# Mutating a minibinder against a putative zinc ribbon domain-containing protein

Target, putative zinc ribbon domain-containing protein: MVQKTICQSCGTPIVSEEEFGTNADGSLNYEYCRKCFQNGKFTEPNITMEEMIKKVATEMIEIEKIPSKYAYKIAREYIPELKRWRSGPKS

Starting binder: DEYDEVLEELEKIAKEAAKKESEYAKYLRVIVRAFADYFEDFVKRARKRPSRRARRILRKFKRIVRKLKKADKNEGFELLRELRKEAFRVQ

A model of the two together, with the target as the first chain:
């Protein structure tokens, strides 16, 4: 049974098993989506947070038809809060 | 009026979500704030050019917002996805 959640790298909703990322041993990773995380590694390990913000906002504009103003507002507020991009989990 | 009531509900939802630290609350706050900005623009257009279409859209947004106010995490993710799909449009 699949729990609904949000990819902690790109912020996309994950609603089915095939959308979850994969660990090195082939098992599902429940924190990241398949596009972002495969075989225990990020698919774009060198992408910066600002690049991810632009990528996500562009996808909202082109695919979801969200006006640029709101797409960037969402991406700039939300992406930095995700596990991949916030400062370490030590606190 | 009816438009102002929806704006007030959106602001209340975002304010209450800001008091929480769950991943759902963070997502809810961001989406609702962006939608409130969009809705203000929609209201300006709807008051300038009243139409049956604008009233139909308002009723749909009211329904989603009322449900979102009462929703738990699982229903909330669905409603927020519906809100993004139906609400934000390229102008």
């Amino acid at each position: 049974m699949v729990q609904k959640t949000i990819c902690q790298s790109c912020g996309t909703p994950i609603v089915s098993e095939e959308e979850f990322g994969t660990n090195a041993d082939g098992s599902l990773n429940y924190e990241y989506c398949r596009k972002c995380f495969q075989n225990g590694k990020f698919t774009e390990p060198n992408i910066t947070m600002e690049e991810m913000i632009k990528k996500v906002a562009t996808e909202m504009i082109e695919i979801e038809k969200i006006p640029s103003k709101y797409a960037y507002k969402i991406a700039r507020e939300y992406i930095p809060e995700l596990k991949r991009w916030r400062s370490g989990p030590k606190s | 009026d009816e438009y102002d009531e929806v704006l007030e509900e959106l602001e209340k939802i975002a304010k209450e979500a800001a008091k929480k630290e769950s991943e759902y609350a963070k997502y809810l706050r961001v989406i609702v704030r962006a939608f409130a900005d969009y809705f203000e623009d929609f209201v300006k257009r709807a008051r300038k050019r009243p139409s049956r279409r604008a009233r139909r859209i308002l009723r749909k947004f009211k329904r989603i917002v009322r449900k979102l106010k009462k929703a738990d995490k699982n229903e909330g993710f669905e409603l927020l996805r519906e809100l993004r799909k139906e609400a934000f449009r390229v102008q």

All structures and binding effects here are model predictions, and experiments might show something different.

## Trial 1

The D37E variant was predicted to bind about as strongly as the incumbent, the starting design. In binder helix 2, D37 rested against target Y70 and formed a salt bridge with target K73. The longer glutamate kept both interactions and also lay along K73, suggesting that either acid could serve here. D37 was retained.

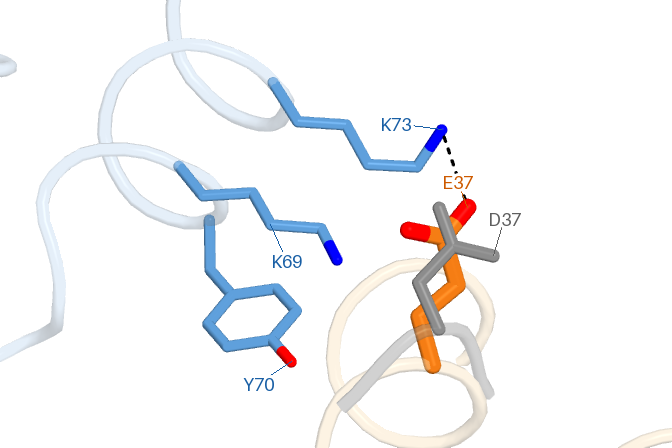
D37E, with the old side chain in gray, the new one in orange, and target K69, Y70 and K73 in blue. These views use one predicted model apiece and draw its polar contacts as dashes; the text follows the consensus of the predictions, so the two can differ.

## Trial 2

F77L versus the incumbent: the variant was computed to bind tighter. The phenylalanine, in a binder loop, had touched target I6. Leucine reached both K4 and I6 of the target, and binder E23 gained contact with target Q8. A smaller, more flexible hydrophobic side chain may have let this end of the binder settle more closely. F77L was carried forward.

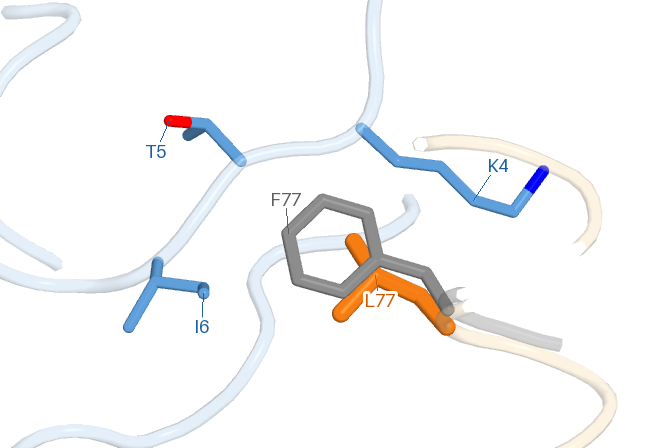
F77L beside target K4, T5 and I6.

## Trial 3

The form combining R33K, A34S, R81M and R84Q performed far worse than the incumbent in the predictions. In binder helix 2, K33 made no lasting contact, and S34 kept target I74 but lost K73. In helix 4, M81 added target P13 to its contact with V15, while Q84 gave up the salt bridge to target E64. Losing that charge pair was a plausible cost, but no mutation was isolated. The set was dropped.

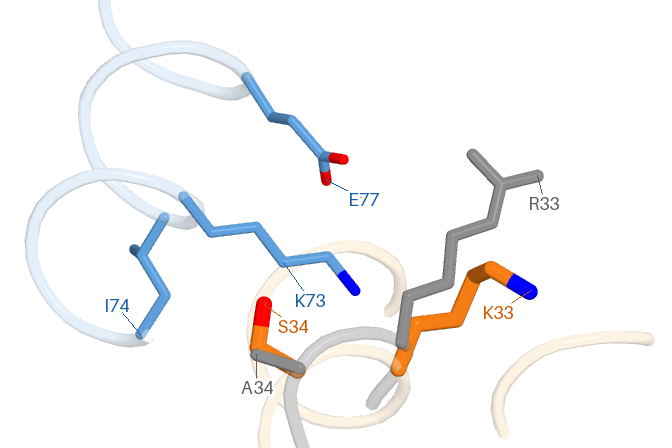
A34S and R33K near target K73, I74 and E77.

## Trial 4

For E23H, the computed call was no difference. E23, in binder helix 2, had contacted target Q8 and paired with target R86. Histidine lost the salt bridge but hydrogen-bonded to Q8, and binder R29 picked up a salt bridge to target E81. These changes may have offset each other. E23 stayed.

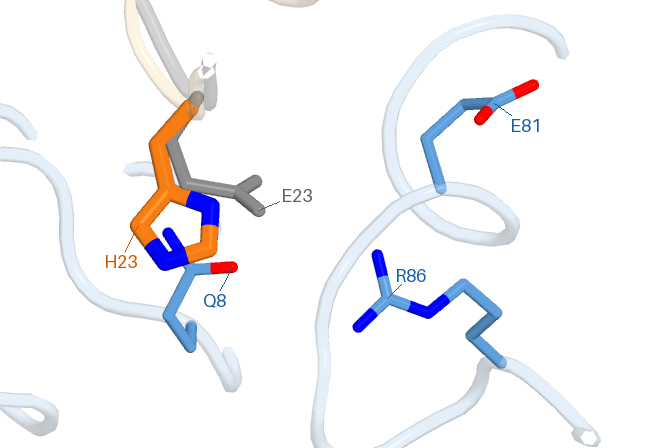
E23H with target Q8, E81 and R86.

## Trial 5

The variant carrying K26L, A34I, Y38M and L77R was predicted to be a much weaker binder than the incumbent. In binder helix 2, K26 had sat near the similarly charged target R86, A34 against target K73 and I74, and Y38 against target Y70. The loop's L77 had touched target K4 and I6. The variant could not be placed reliably on the target, so there were no new contacts to explain the result. All four mutations were discarded.

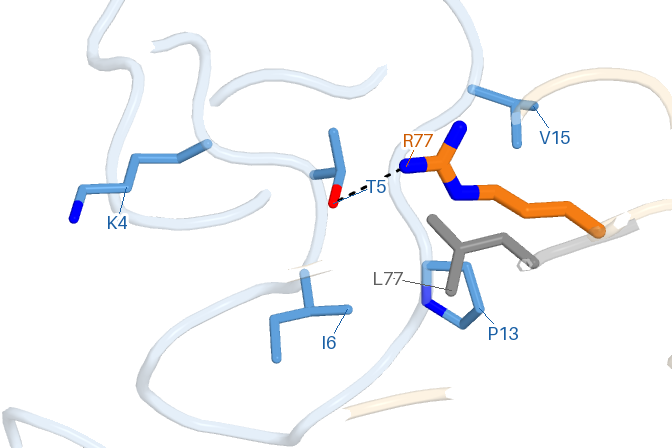
L77R with target K4, T5, I6, P13 and V15.

## Trial 6

With D37E, now on the F77L background, the binder's predicted rank was alongside the incumbent. As before, glutamate preserved the salt bridge to target K73 and leaned on target Y70 and K73. The extra reach brought no evident benefit, and D37 remained.

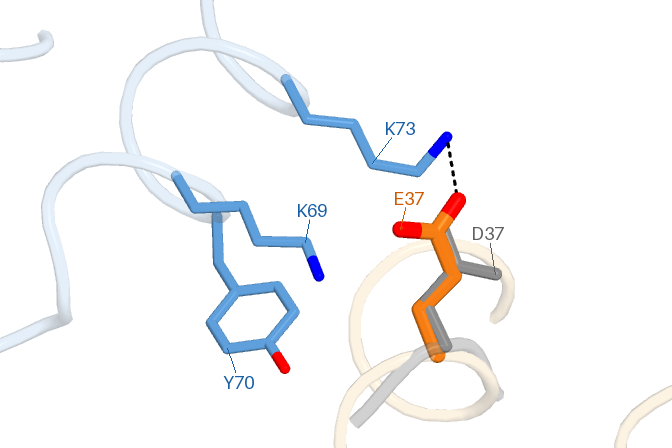
D37E facing target K69, Y70 and K73.

## Trial 7

As modelled, the E82I variant seemed to bind about as strongly as the incumbent. Neither side chain at this helix 4 position engaged the target consistently, which probably explained why exchanging an acid for a hydrophobic residue mattered so little. Binder N74 stopped resting on target K4, at no apparent cost. E82I was not kept.

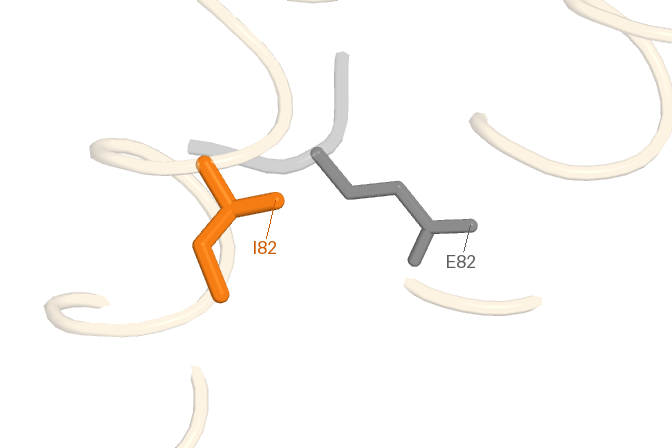
E82I, with no target residue near enough to be drawn.

## Trial 8

E23Q, Y27F, D37E and E78F together versus the incumbent: predicted binding was far weaker. In binder helix 2, Q23 hydrogen-bonded to target Q8 but lost the R86 salt bridge, F27 still met target I6, P13 and Y78, and E37 still paired with target K73. In the loop, E78 had formed a salt bridge with target K4, whereas F78 only grazed target V15.

D37E alone had been neutral, so the lost charges or the missing tyrosine hydroxyl were likelier causes, though they could not be separated. The incumbent stood.

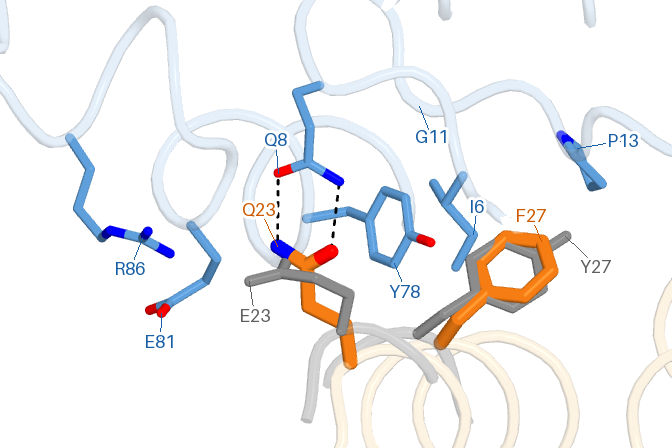
E23Q and Y27F among target I6, Q8, P13, Y78 and R86.

## Trial 9

Against the target, the V30M form was computed to perform far worse than the incumbent. V30, in binder helix 2, had nestled among target I74, E77 and Y78. Methionine kept E77 and Y78 but lost I74. The site apparently suited a compact, branched side chain and had little room for a long one. Valine was retained.

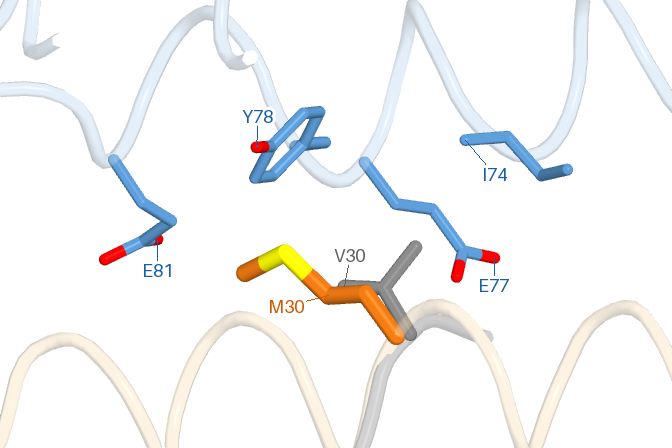
V30M against target I74, E77, Y78 and E81.

## Trial 10

For D37E, E75N, L79D and R89K together, the predicted call was better. Binder E37 now lay against target K69, Y70 and K73, with salt bridges to both lysines. In the binder loop, D79 touched target V15, where leucine had made no lasting contact, while N75 stayed clear. K89, in helix 4, only brushed target E64.

Elsewhere, binder E23 exchanged its salt bridge to target R86 for hydrogen bonding to target Y78, and binder Y27 gained target I74 as binder I31 lost it. The gain could not be assigned to one mutation. All four were carried forward.

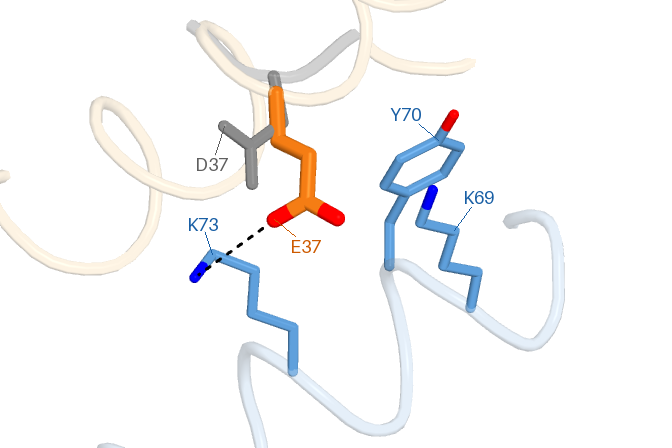
D37E alongside target K69, Y70 and K73.

## Trial 11

The reversion E37D was predicted to be about as good a binder as the new incumbent. Aspartate lost target K69 but still touched target Y70 and paired with K73. This suggested that the K69 bridge was dispensable, and that the preceding gain owed more to the other mutations. E37 stayed.

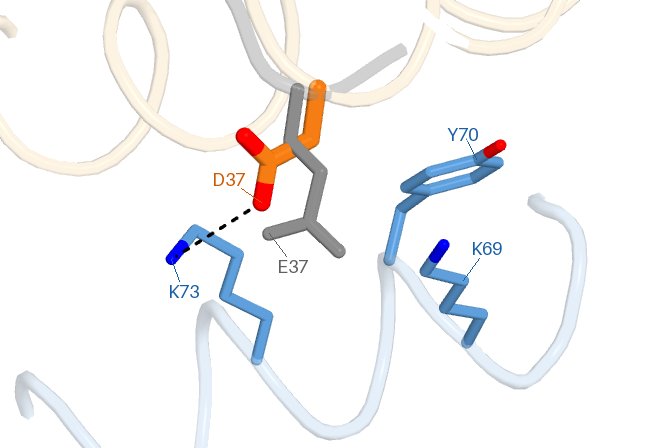
E37D next to target K69, Y70 and K73.

## Trial 12

With Y38R, the binder ranked level with the incumbent in the predictions. At this helix 2 position, both tyrosine and arginine lay against target Y70. Arginine's long chain and flat guanidinium group can rest on an aromatic ring, which may have made it an adequate substitute. Y38 was retained.

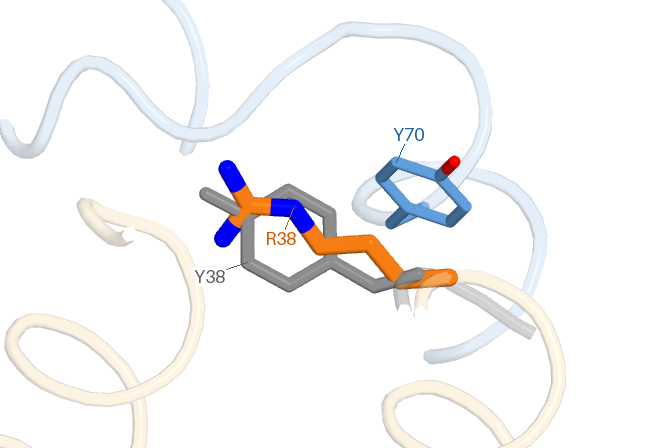
Y38R beside target Y70.

## Trial 13

In the computed comparison, the I31L variant seemed to bind more strongly than the incumbent. I31, in binder helix 2, no longer had a persistent target contact, and leucine only skimmed target I74. The contacts did little to explain the gain, though leucine's greater preference for helices might have helped. I31L was carried forward.

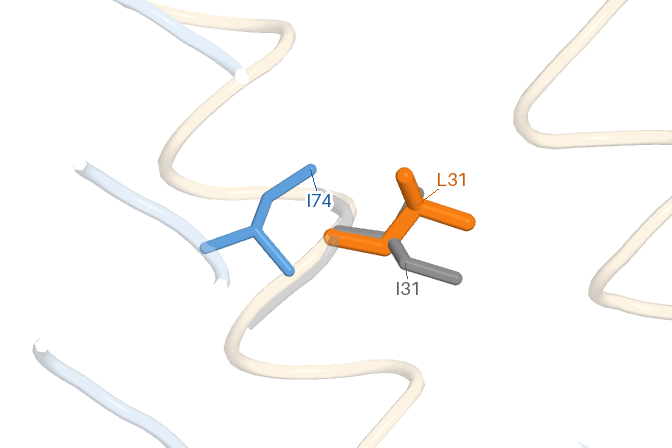
I31L near target I74.

## Trial 14

E23H versus the updated incumbent: the two were predicted to bind about the same. Binder H23 still touched target I6 and Q8, and its backbone still hydrogen-bonded to target Y78. Glutamate's side-chain hydrogen bonds to Q8 and Y78 disappeared, implying that neither they nor the negative charge were essential. E23 remained.

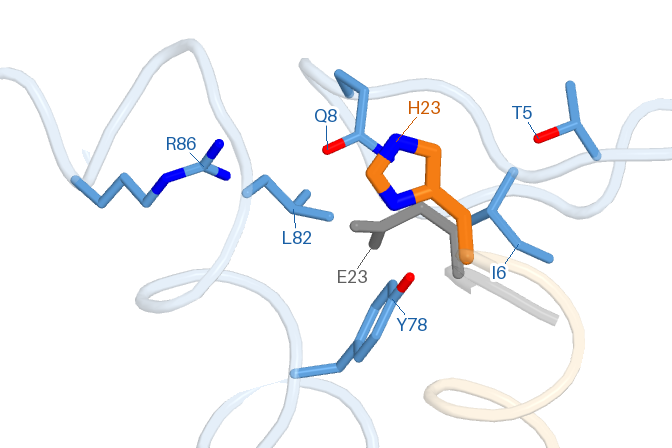
E23H among target I6, Q8, Y78 and R86.

## Trial 15

The form with V30T, L31M, R33K and A34P was modelled to perform far worse than the incumbent. All four lay in binder helix 2. T30 lost target E77, M31 had no stable contact, K33 engaged target Y70 and E77, and P34 met target I66, Y70 and I74. Binder E23 lost its packing against target Q8 and its hydrogen bonding to target Y78.

Proline lacks a backbone hydrogen-bond donor and may have distorted the helix, shifting the pose, but its effect was not isolated. None was kept.

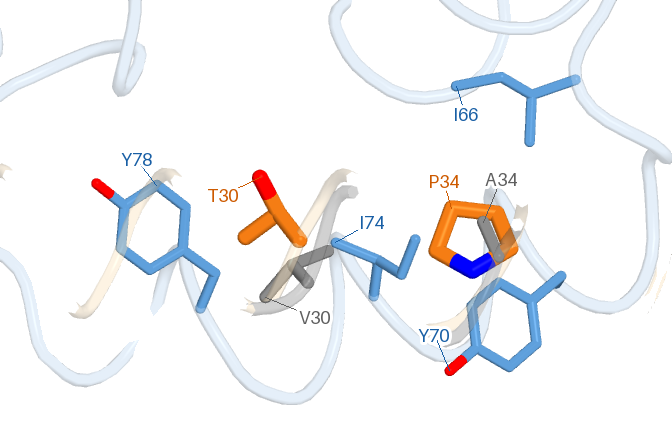
A34P and V30T with target I66, Y70, I74 and Y78, the old binder overlaid on the new pose.

## Trial 16

For E23I, the computed call was worse. Isoleucine retained target I6 but lost Q8 and all hydrogen bonding to Y78. Binder Y27 also came away from target P13 and I74, and binder K26 approached the like-charged target R86. Since histidine had been tolerated, the position seemed to favor a polar side chain able to stay against Q8. E23 was retained.

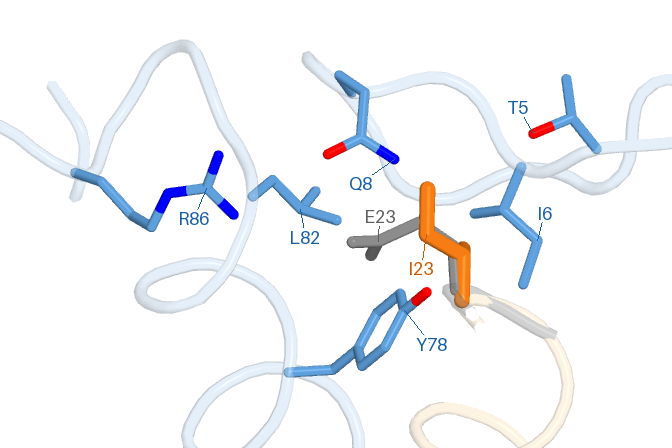
E23I with target I6, Q8, Y78 and R86.

## Trial 17

Versus the incumbent, A34E was expected to be an equally good binder. Glutamate kept alanine's contacts from helix 2 to target K73 and I74, although it sat near the negative target E77. Binder Y24 and G76 gained interactions with target K4, while binder V30 lost target Y78. Small adjustments may have absorbed the larger side chain. A34 stayed.

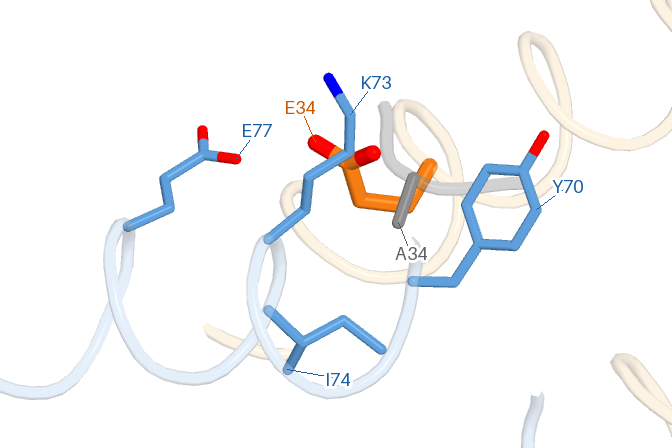
A34E near target Y70, K73, I74 and E77.

## Trial 18

With D79P, the binder was predicted to rank below the incumbent. Proline lost the loop's contact with target V15. Binder L77 settled onto target K4 and I6, but binder E23 no longer lay against target I6 and Q8, and binder Y27 left target P13. Proline's constrained backbone may have reshaped the loop and displaced helix 2. D79 was retained.

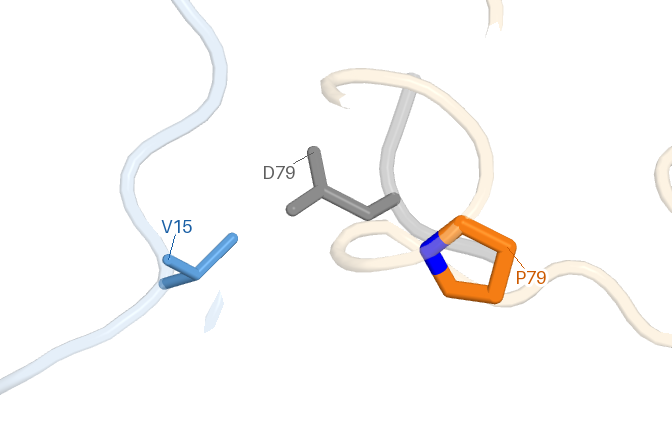
D79P beside target V15.

## The best design

The best design carried I31L, D37E, E75N, F77L, L79D and R89K. Its predicted binding was far better than that of the start, and its interface was modelled with confidence.

Final binder: DEYDEVLEELEKIAKEAAKKESEYAKYLRVLVRAFAEYFEDFVKRARKRPSRRARRILRKFKRIVRKLKKADKNNGLEDLRELRKEAFKVQ

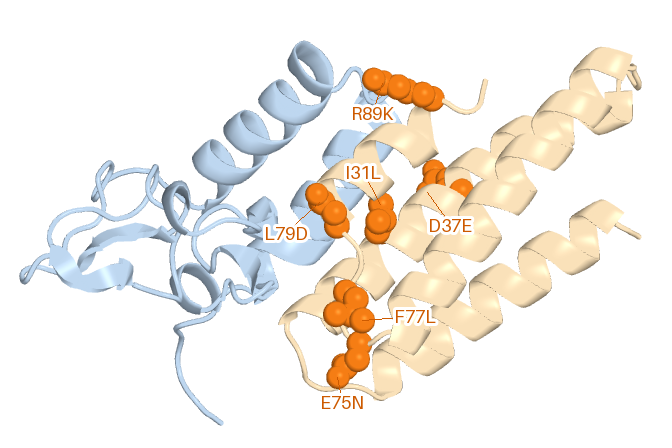
The final complex, with the target in pale blue, the binder in pale orange and side chains that differ from the start as orange spheres.

## What this target wants from a binder

The predictions favored a helix 2 face covering target Y70, I74 and Y78. Binder V30 suited its site as a compact hydrophobic residue, and the aromatic Y27 spanned target I6, P13, I74 and Y78. Leucine was preferred to isoleucine at binder position 31, while position 34 accepted alanine or glutamate and position 38 tyrosine or arginine. Polar residues flanked this patch: glutamate or histidine at 23 beside target Q8, either acid at 37 opposite target K73, and D41 against target K69 and Y70.

In binder helix 4, L80 and R81 met target P13, R81 and R84 paired with target E19 and E64 respectively, and F88 covered target I66, Y70 and I74. This pointed to hydrophobic and basic side chains there, although none of these positions was tested alone. In the loop, the predictions favored leucine over phenylalanine at 77 and aspartate over proline at 79.

The clearest changes to avoid were methionine at 30, isoleucine at 23 and proline at 79. Proline within helix 2 and removal of the charges at binder E78 or R84 were also suspect, but appeared only alongside other mutations.